The target is superoxide dismutase [Cu-Zn].

Target sequence: MVQAVAVLKGDAGVSGVVKFEQASESEPTTVSYEIAGNSPNAERGFHIHEFGDATNGCVSAGPHFNPFKKTHGAPTDEVRHVGDMGNVKTDENGVAKGSFKDSLIKLIGPTSVVGRSVVIHAGQDDLGKGDTEESLKTGNAGPRPACGVIGLTN

Starting minibinder sequence: DEEEEEELREKEAEFLEILKNIAEMFAKRVKDSPEFRELLKELVELGEKHPEALFEMLIVLKKVYNKAKDPEGIREAAKQLRGFLKRIRERYGQ

Folding the sequences together gives this model.
């Protein structure tokens, strides 16, 4: 069992915690989250970005984590970035809370997401369904109000 | 300028690599259709020859890949891909 956590922080009043659990490399990773301070009743892009680098806020996190070199997609798509976690939904208080399992996100092995970043976006991810270059790269999810490095925990 | 041209070439090389990866995934799914595998090969060849069309090719390839999950979807994907390739060939006089 490997466990990791990202504490999301930023300048726009968005904050939260994202937790990861993986029993073994062959098992899916459970991702759970509670993120506050977003707009109420909205969907917001939620991605793992390549670099755990906070030297320039969330910009230095770089692009989506994409070790297999594919275009951006929905988490249910076969053609997606490893970091493509889709959207989280906020309630009437601007809180997004939930969990899911993912078979491409790993904490163990050569494509481990440990040491990379989670980013929550200010816009909705179009899930790679737009007819633009930006849709294939980022899902048009927009600015990055909060992010956090994925670190091992107990 | 020269820096912008180099950035464009790098982006086009990245898109071509992605196109090849997705086409290979698709070819495995349609291994029993030599005609479809030939369409995929033609798409990649046109992408190598006309890198300015790679983005458009990626959009189409991704869309038809997501359709092609059963025999009916595979037939529809082939029809759509065939029509797209005809339009690309006409655009470049081929």

Every structure and every verdict on binding here comes from prediction, not measurement.

Round 1 makes two replacements in the binder, Ile18Leu and Lys63Arg. Ile18, in helix 1, rests against the target's Lys69 and Lys70, while Lys63, in helix 3, forms a salt bridge with the target's Asp131. The variant ranks lower, so the starting design remains the baseline. Leu18 keeps the same neighbours, but Arg63 finds no lasting partner, suggesting that positive charge alone does not secure the bridge.

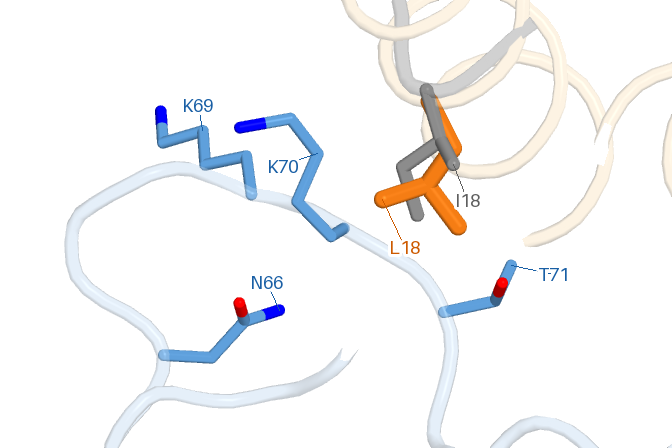
Ile18Leu is shown with the old side chain in gray, the new one in orange, and target residues Asn66, Lys69, Lys70 and Thr71 in blue. Throughout, dashed lines are the polar contacts of just the one model drawn; a bond that most other predictions lack is treated as absent in the text.

Round 2 tries Lys11Gly and Arg29Tyr in helix 1, where the original residues form salt bridges with the target's Glu133 and Glu78, respectively. The result is a poorer predicted binder. Neither new residue holds onto the target. The binder's own Lys69 picks up Glu78, but apparently cannot make up for both lost charge pairs.

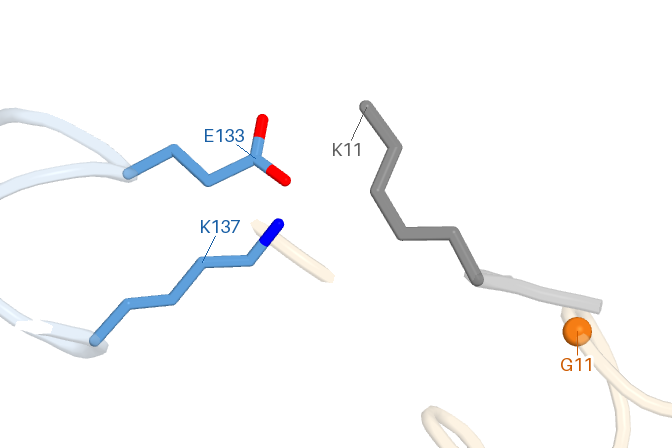
Lys11Gly is shown beside the target's Glu133 and Lys137.

Round 3 combines Lys11Arg with Asn21Glu. Lys11 lies against and pairs with target Glu133, and Asn21, in helix 1, hydrogen-bonds to the backbone of target Lys69. This pair underperforms in silico. Arg11 retains the salt bridge, whereas Glu21 only grazes the loop. Unlike asparagine, glutamate cannot donate a hydrogen bond to a backbone carbonyl, which may explain the decline.

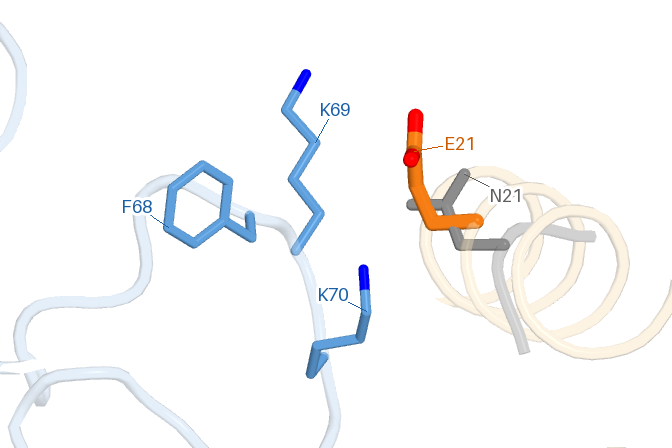
Asn21Glu appears with the target's Phe68, Lys69 and Lys70.

Round 4 repeats Lys11Arg, opposite target Glu133, alongside Tyr65Val. Tyr65, in helix 3, hydrogen-bonds to target Glu78 and leans on both it and Val79. The combination is predicted to boost binding and becomes the baseline. Arg11 keeps the bridge, and Val65 touches only Val79. A compact hydrophobic side chain may suit that nonpolar neighbour, although neither replacement can be credited alone.

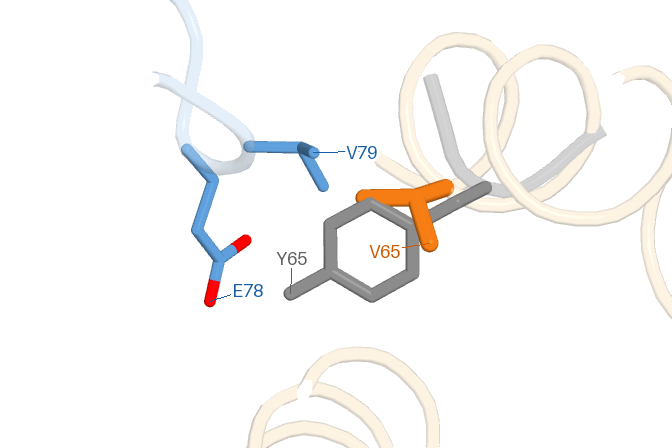
Tyr65Val is drawn with the target's Glu78 and Val79.

Round 5 introduces Asn21Arg and Lys63Tyr. Asn21 now bonds to the backbone of target Phe68 as well as Lys69, and Lys63 still pairs with target Asp131. The variant ranks far lower and is dropped. It cannot be placed reliably on the target, so its contacts are unknown. Removing a polar anchor from each helix at once is a plausible cause.

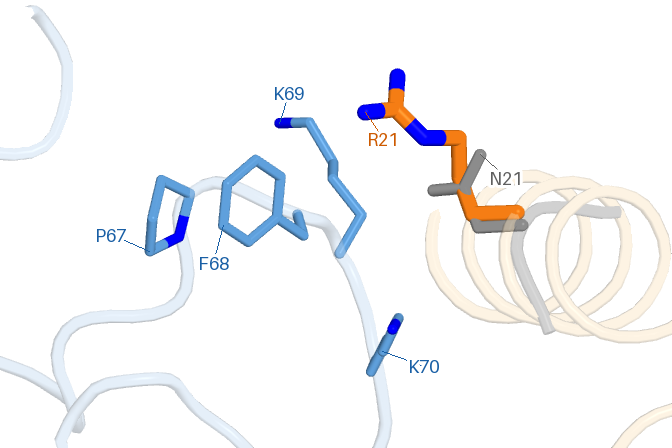
Asn21Arg is pictured with target residues Pro67, Phe68, Lys69 and Lys70.

Round 6 alters helix 3 with Lys62Arg and Asn66Ala. Lys62 hydrogen-bonds to the target backbone at His72 and Gly128 and touches Val79, while the binder's Asn66 just brushes target Asp77. This design outperforms the baseline in silico, and both replacements are carried forward. Arg62 keeps the backbone bonds, adds a hydrogen bond to target Thr71, and settles against Thr71 and Leu136. Ala66 has no persistent contact. Arginine's broad, donor-rich tip probably suits these loops, though alanine's preference for helices could also contribute.

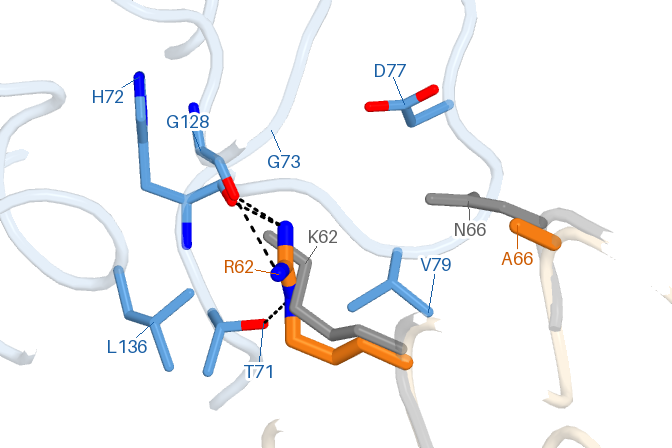
Lys62Arg and Asn66Ala are shown among target residues Thr71, His72, Gly73, Asp77, Val79, Gly128 and Leu136.

Round 7 tests Phe15Tyr and Arg62Met. Phe15, in helix 1, sits against target Glu133, and Arg62 makes the bonds just described. The variant is predicted to bind much more weakly. Tyr15 adds a hydrogen bond to Glu133, and new contacts appear elsewhere, but Met62 merely rests on target Val79. The loss of hydrogen bonding at position 62 likely outweighs those gains.

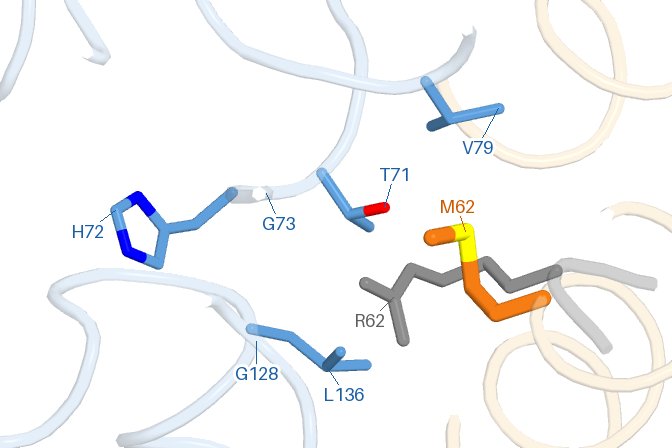
Arg62Met appears amid the target's Thr71, His72, Gly73, Val79, Gly128 and Leu136.

Round 8 brings Met25Gln and Lys63Ile. Met25, in helix 1, lies against target Glu78, and Lys63 bridges to target Asp131. Together they are predicted to diminish binding sharply. Gln25 hydrogen-bonds to target Lys70, but Ile63 is left without a partner. The binder's Ile59 also loses Asp131, and its Arg62 loses Thr71, so the missing salt bridge may have been steadying this stretch of helix 3 on the target.

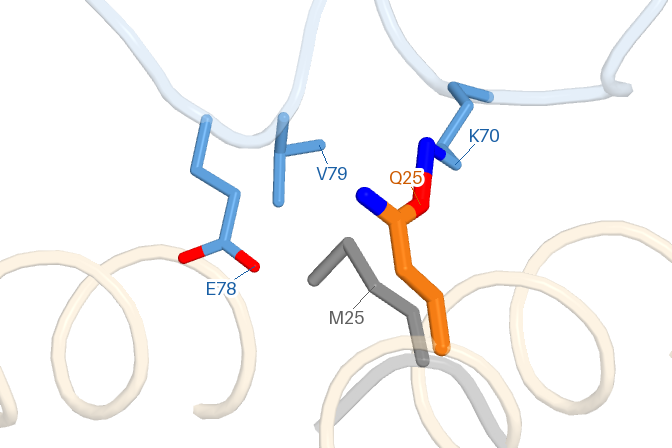
Met25Gln is drawn near the target's Lys70, Glu78 and Val79.

Round 9 makes Glu56Pro and Val65Phe in helix 3. Glu56 has no regular contact with the target, and Val65 touches target Val79. The design ranks about level with the baseline, which stays in place. Pro56 likewise makes no lasting contact, while Phe65 reaches both Glu78 and Val79. Position 65 seems to have room for a ring, though any benefit could be masked by proline's tendency to disrupt helices.

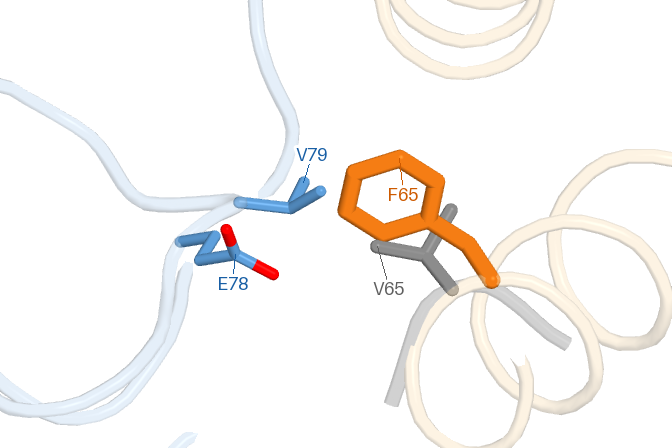
Val65Phe is shown next to target residues Glu78 and Val79.

Round 10 turns to helix 1 with Arg11Asn and Glu17Leu. Arg11 lies along target Glu133 and forms a salt bridge with it, and Glu17 rests against target Lys69. The outcome is a far poorer predicted binder. Both new residues only skim the target. Asparagine is probably too short, as well as lacking the charge, to hold Glu133, and leucine gives up a negative charge near a lysine.

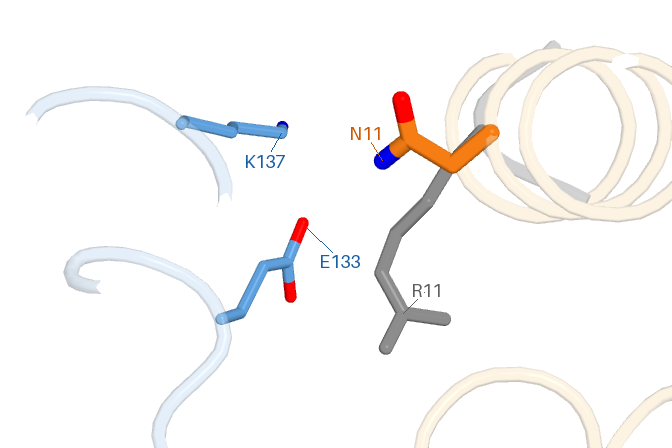
Arg11Asn is pictured with the target's Glu133 and Lys137.

Round 11 pairs Arg29Ala with Val65Glu. Arg29 contacts and bridges to target Glu78, next to the Val79 that Val65 covers. The variant underperforms badly in silico, and no trustworthy bound arrangement emerges. Chemistry suggests a reason: the replacements remove a positive partner for Glu78 and put a negative charge close by, against a hydrophobic residue.

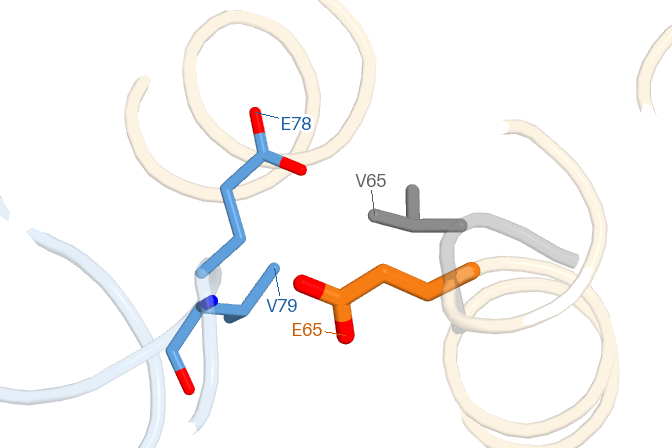
Val65Glu is shown with target Glu78 and Val79, with the variant laid onto the earlier design's pose.

Round 12 applies Asn21Thr and Ile59Arg. Asn21 bonds to the target backbone at Phe68 and Lys69, and Ile59, in helix 3, nestles against target Asp131 and Leu136. This design ranks far below the baseline. Both new side chains make only glancing contact, and the salt bridge from binder Lys63 disappears. Threonine may not reach the backbone, and arginine seems a poor fit for isoleucine's place despite the nearby aspartate.

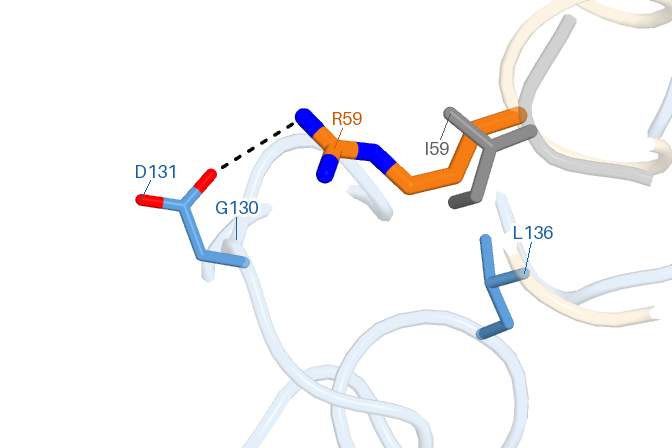
Ile59Arg appears beside the target's Gly130, Asp131 and Leu136.

Round 13 examines Phe55Tyr and Ile59Ser. Phe55, in helix 3, covers the target's Thr132, Glu133 and Leu136, and Ile59 meets Asp131 and the same leucine. Predicted binding is much weaker. Tyr55 retains only Thr132 and Glu133, Ser59 disengages, and the binder's Asn21 and Arg62 lose their bonds to Phe68 and Thr71, respectively. Taking hydrophobic cover away from Leu136 may unsettle the wider interface.

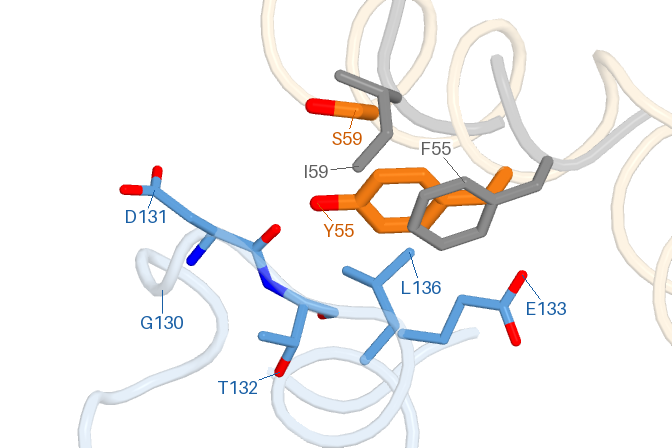
Phe55Tyr and Ile59Ser are drawn with target residues Gly130, Asp131, Thr132, Glu133 and Leu136.

Round 14 makes Glu14Asp and Phe55Val. Glu14, in helix 1, has no stable target partner, while Phe55 spans target Thr132, Glu133 and Leu136. The variant is a better predicted binder and takes over as the baseline. Asp14 remains unengaged, and Val55 touches only Glu133. The binder's Arg62 now lies against Gly128 instead of Thr71 and Leu136. These contacts do not explain the gain, and the two replacements are not tested separately.

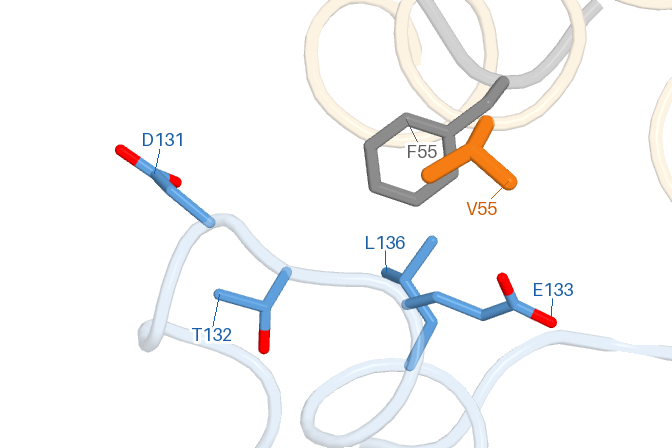
Phe55Val is shown with the target's Asp131, Thr132, Glu133 and Leu136.

Round 15 tries Leu58Glu and Arg62Lys in helix 3. Leu58 rests on target Thr71, and Arg62 lies against target Gly128 and bonds to its backbone. The pair is predicted to diminish binding and is set aside. Glu58 still meets Thr71, and Lys62 bonds to the backbone of His72 and Gly128. With little contact lost, the cost may come from partly burying a charge at 58, from giving up arginine's broader tip, or from both.

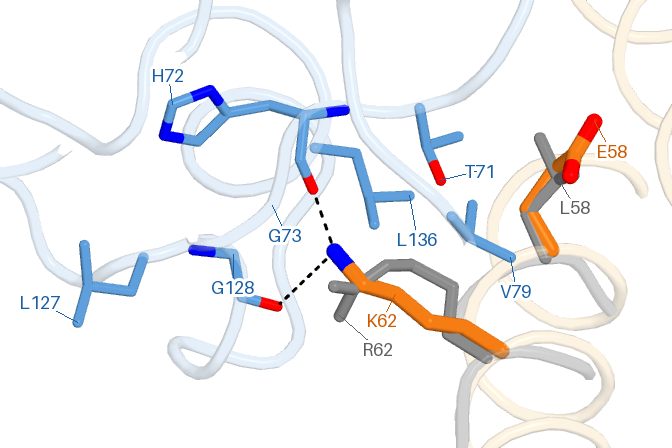
Arg62Lys and Leu58Glu appear among target residues Thr71, His72, Gly73, Val79, Leu127, Gly128 and Leu136.

The best design overall is the one from round 14, carrying Lys11Arg, Glu14Asp, Phe55Val, Lys62Arg, Tyr65Val and Asn66Ala. It ranks far higher than the starting design, and its interface is predicted with confidence.

Final sequence: DEEEEEELREREADFLEILKNIAEMFAKRVKDSPEFRELLKELVELGEKHPEALVEMLIVLRKVVAKAKDPEGIREAAKQLRGFLKRIRERYGQ

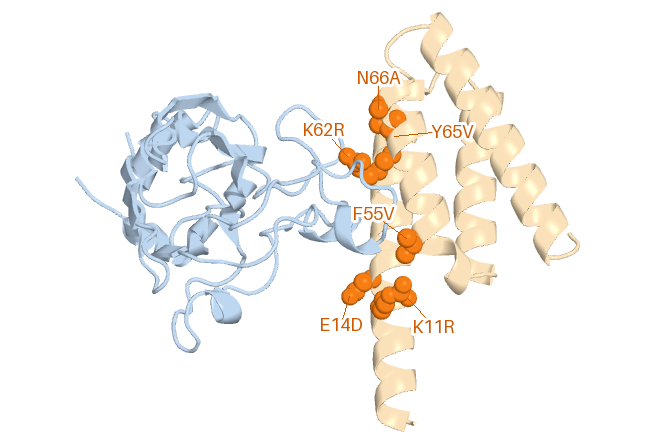
The whole final complex is shown with the target in pale blue, the binder in pale orange, and side chains that differ from the start as orange spheres.

Against this target, the predictions favor a binder whose helices 1 and 3 offer positive charges to the acidic residues: Arg11 to target Glu133, Arg29 to Glu78 and Lys63 to Asp131. They also favor hydrogen-bond donors facing the exposed backbone of the target's loops, with Asn21 at Phe68 and Lys69, and Arg62 at Gly128.

Among these polar anchors, the favored side chains are hydrophobic. The binder's Phe15 and Val55 meet target Glu133, Ile18 lies along Lys69 and Lys70, Ile22 and Val65 cover Val79, Leu58 meets Thr71, and Ile59 covers Leu136. Valine appears sufficient at 55 and 65, so more bulk or more contacts need not mean tighter predicted binding.

The changes to avoid are those that recur or stand out in lower-ranked designs: removing the positive charge at binder positions 11, 29 or 62, replacing Asn21 or Lys63, and putting a charge at 58, 59 or 65 or a small polar residue at 59. Because the replacements come in pairs, each of these single-position preferences remains an inference.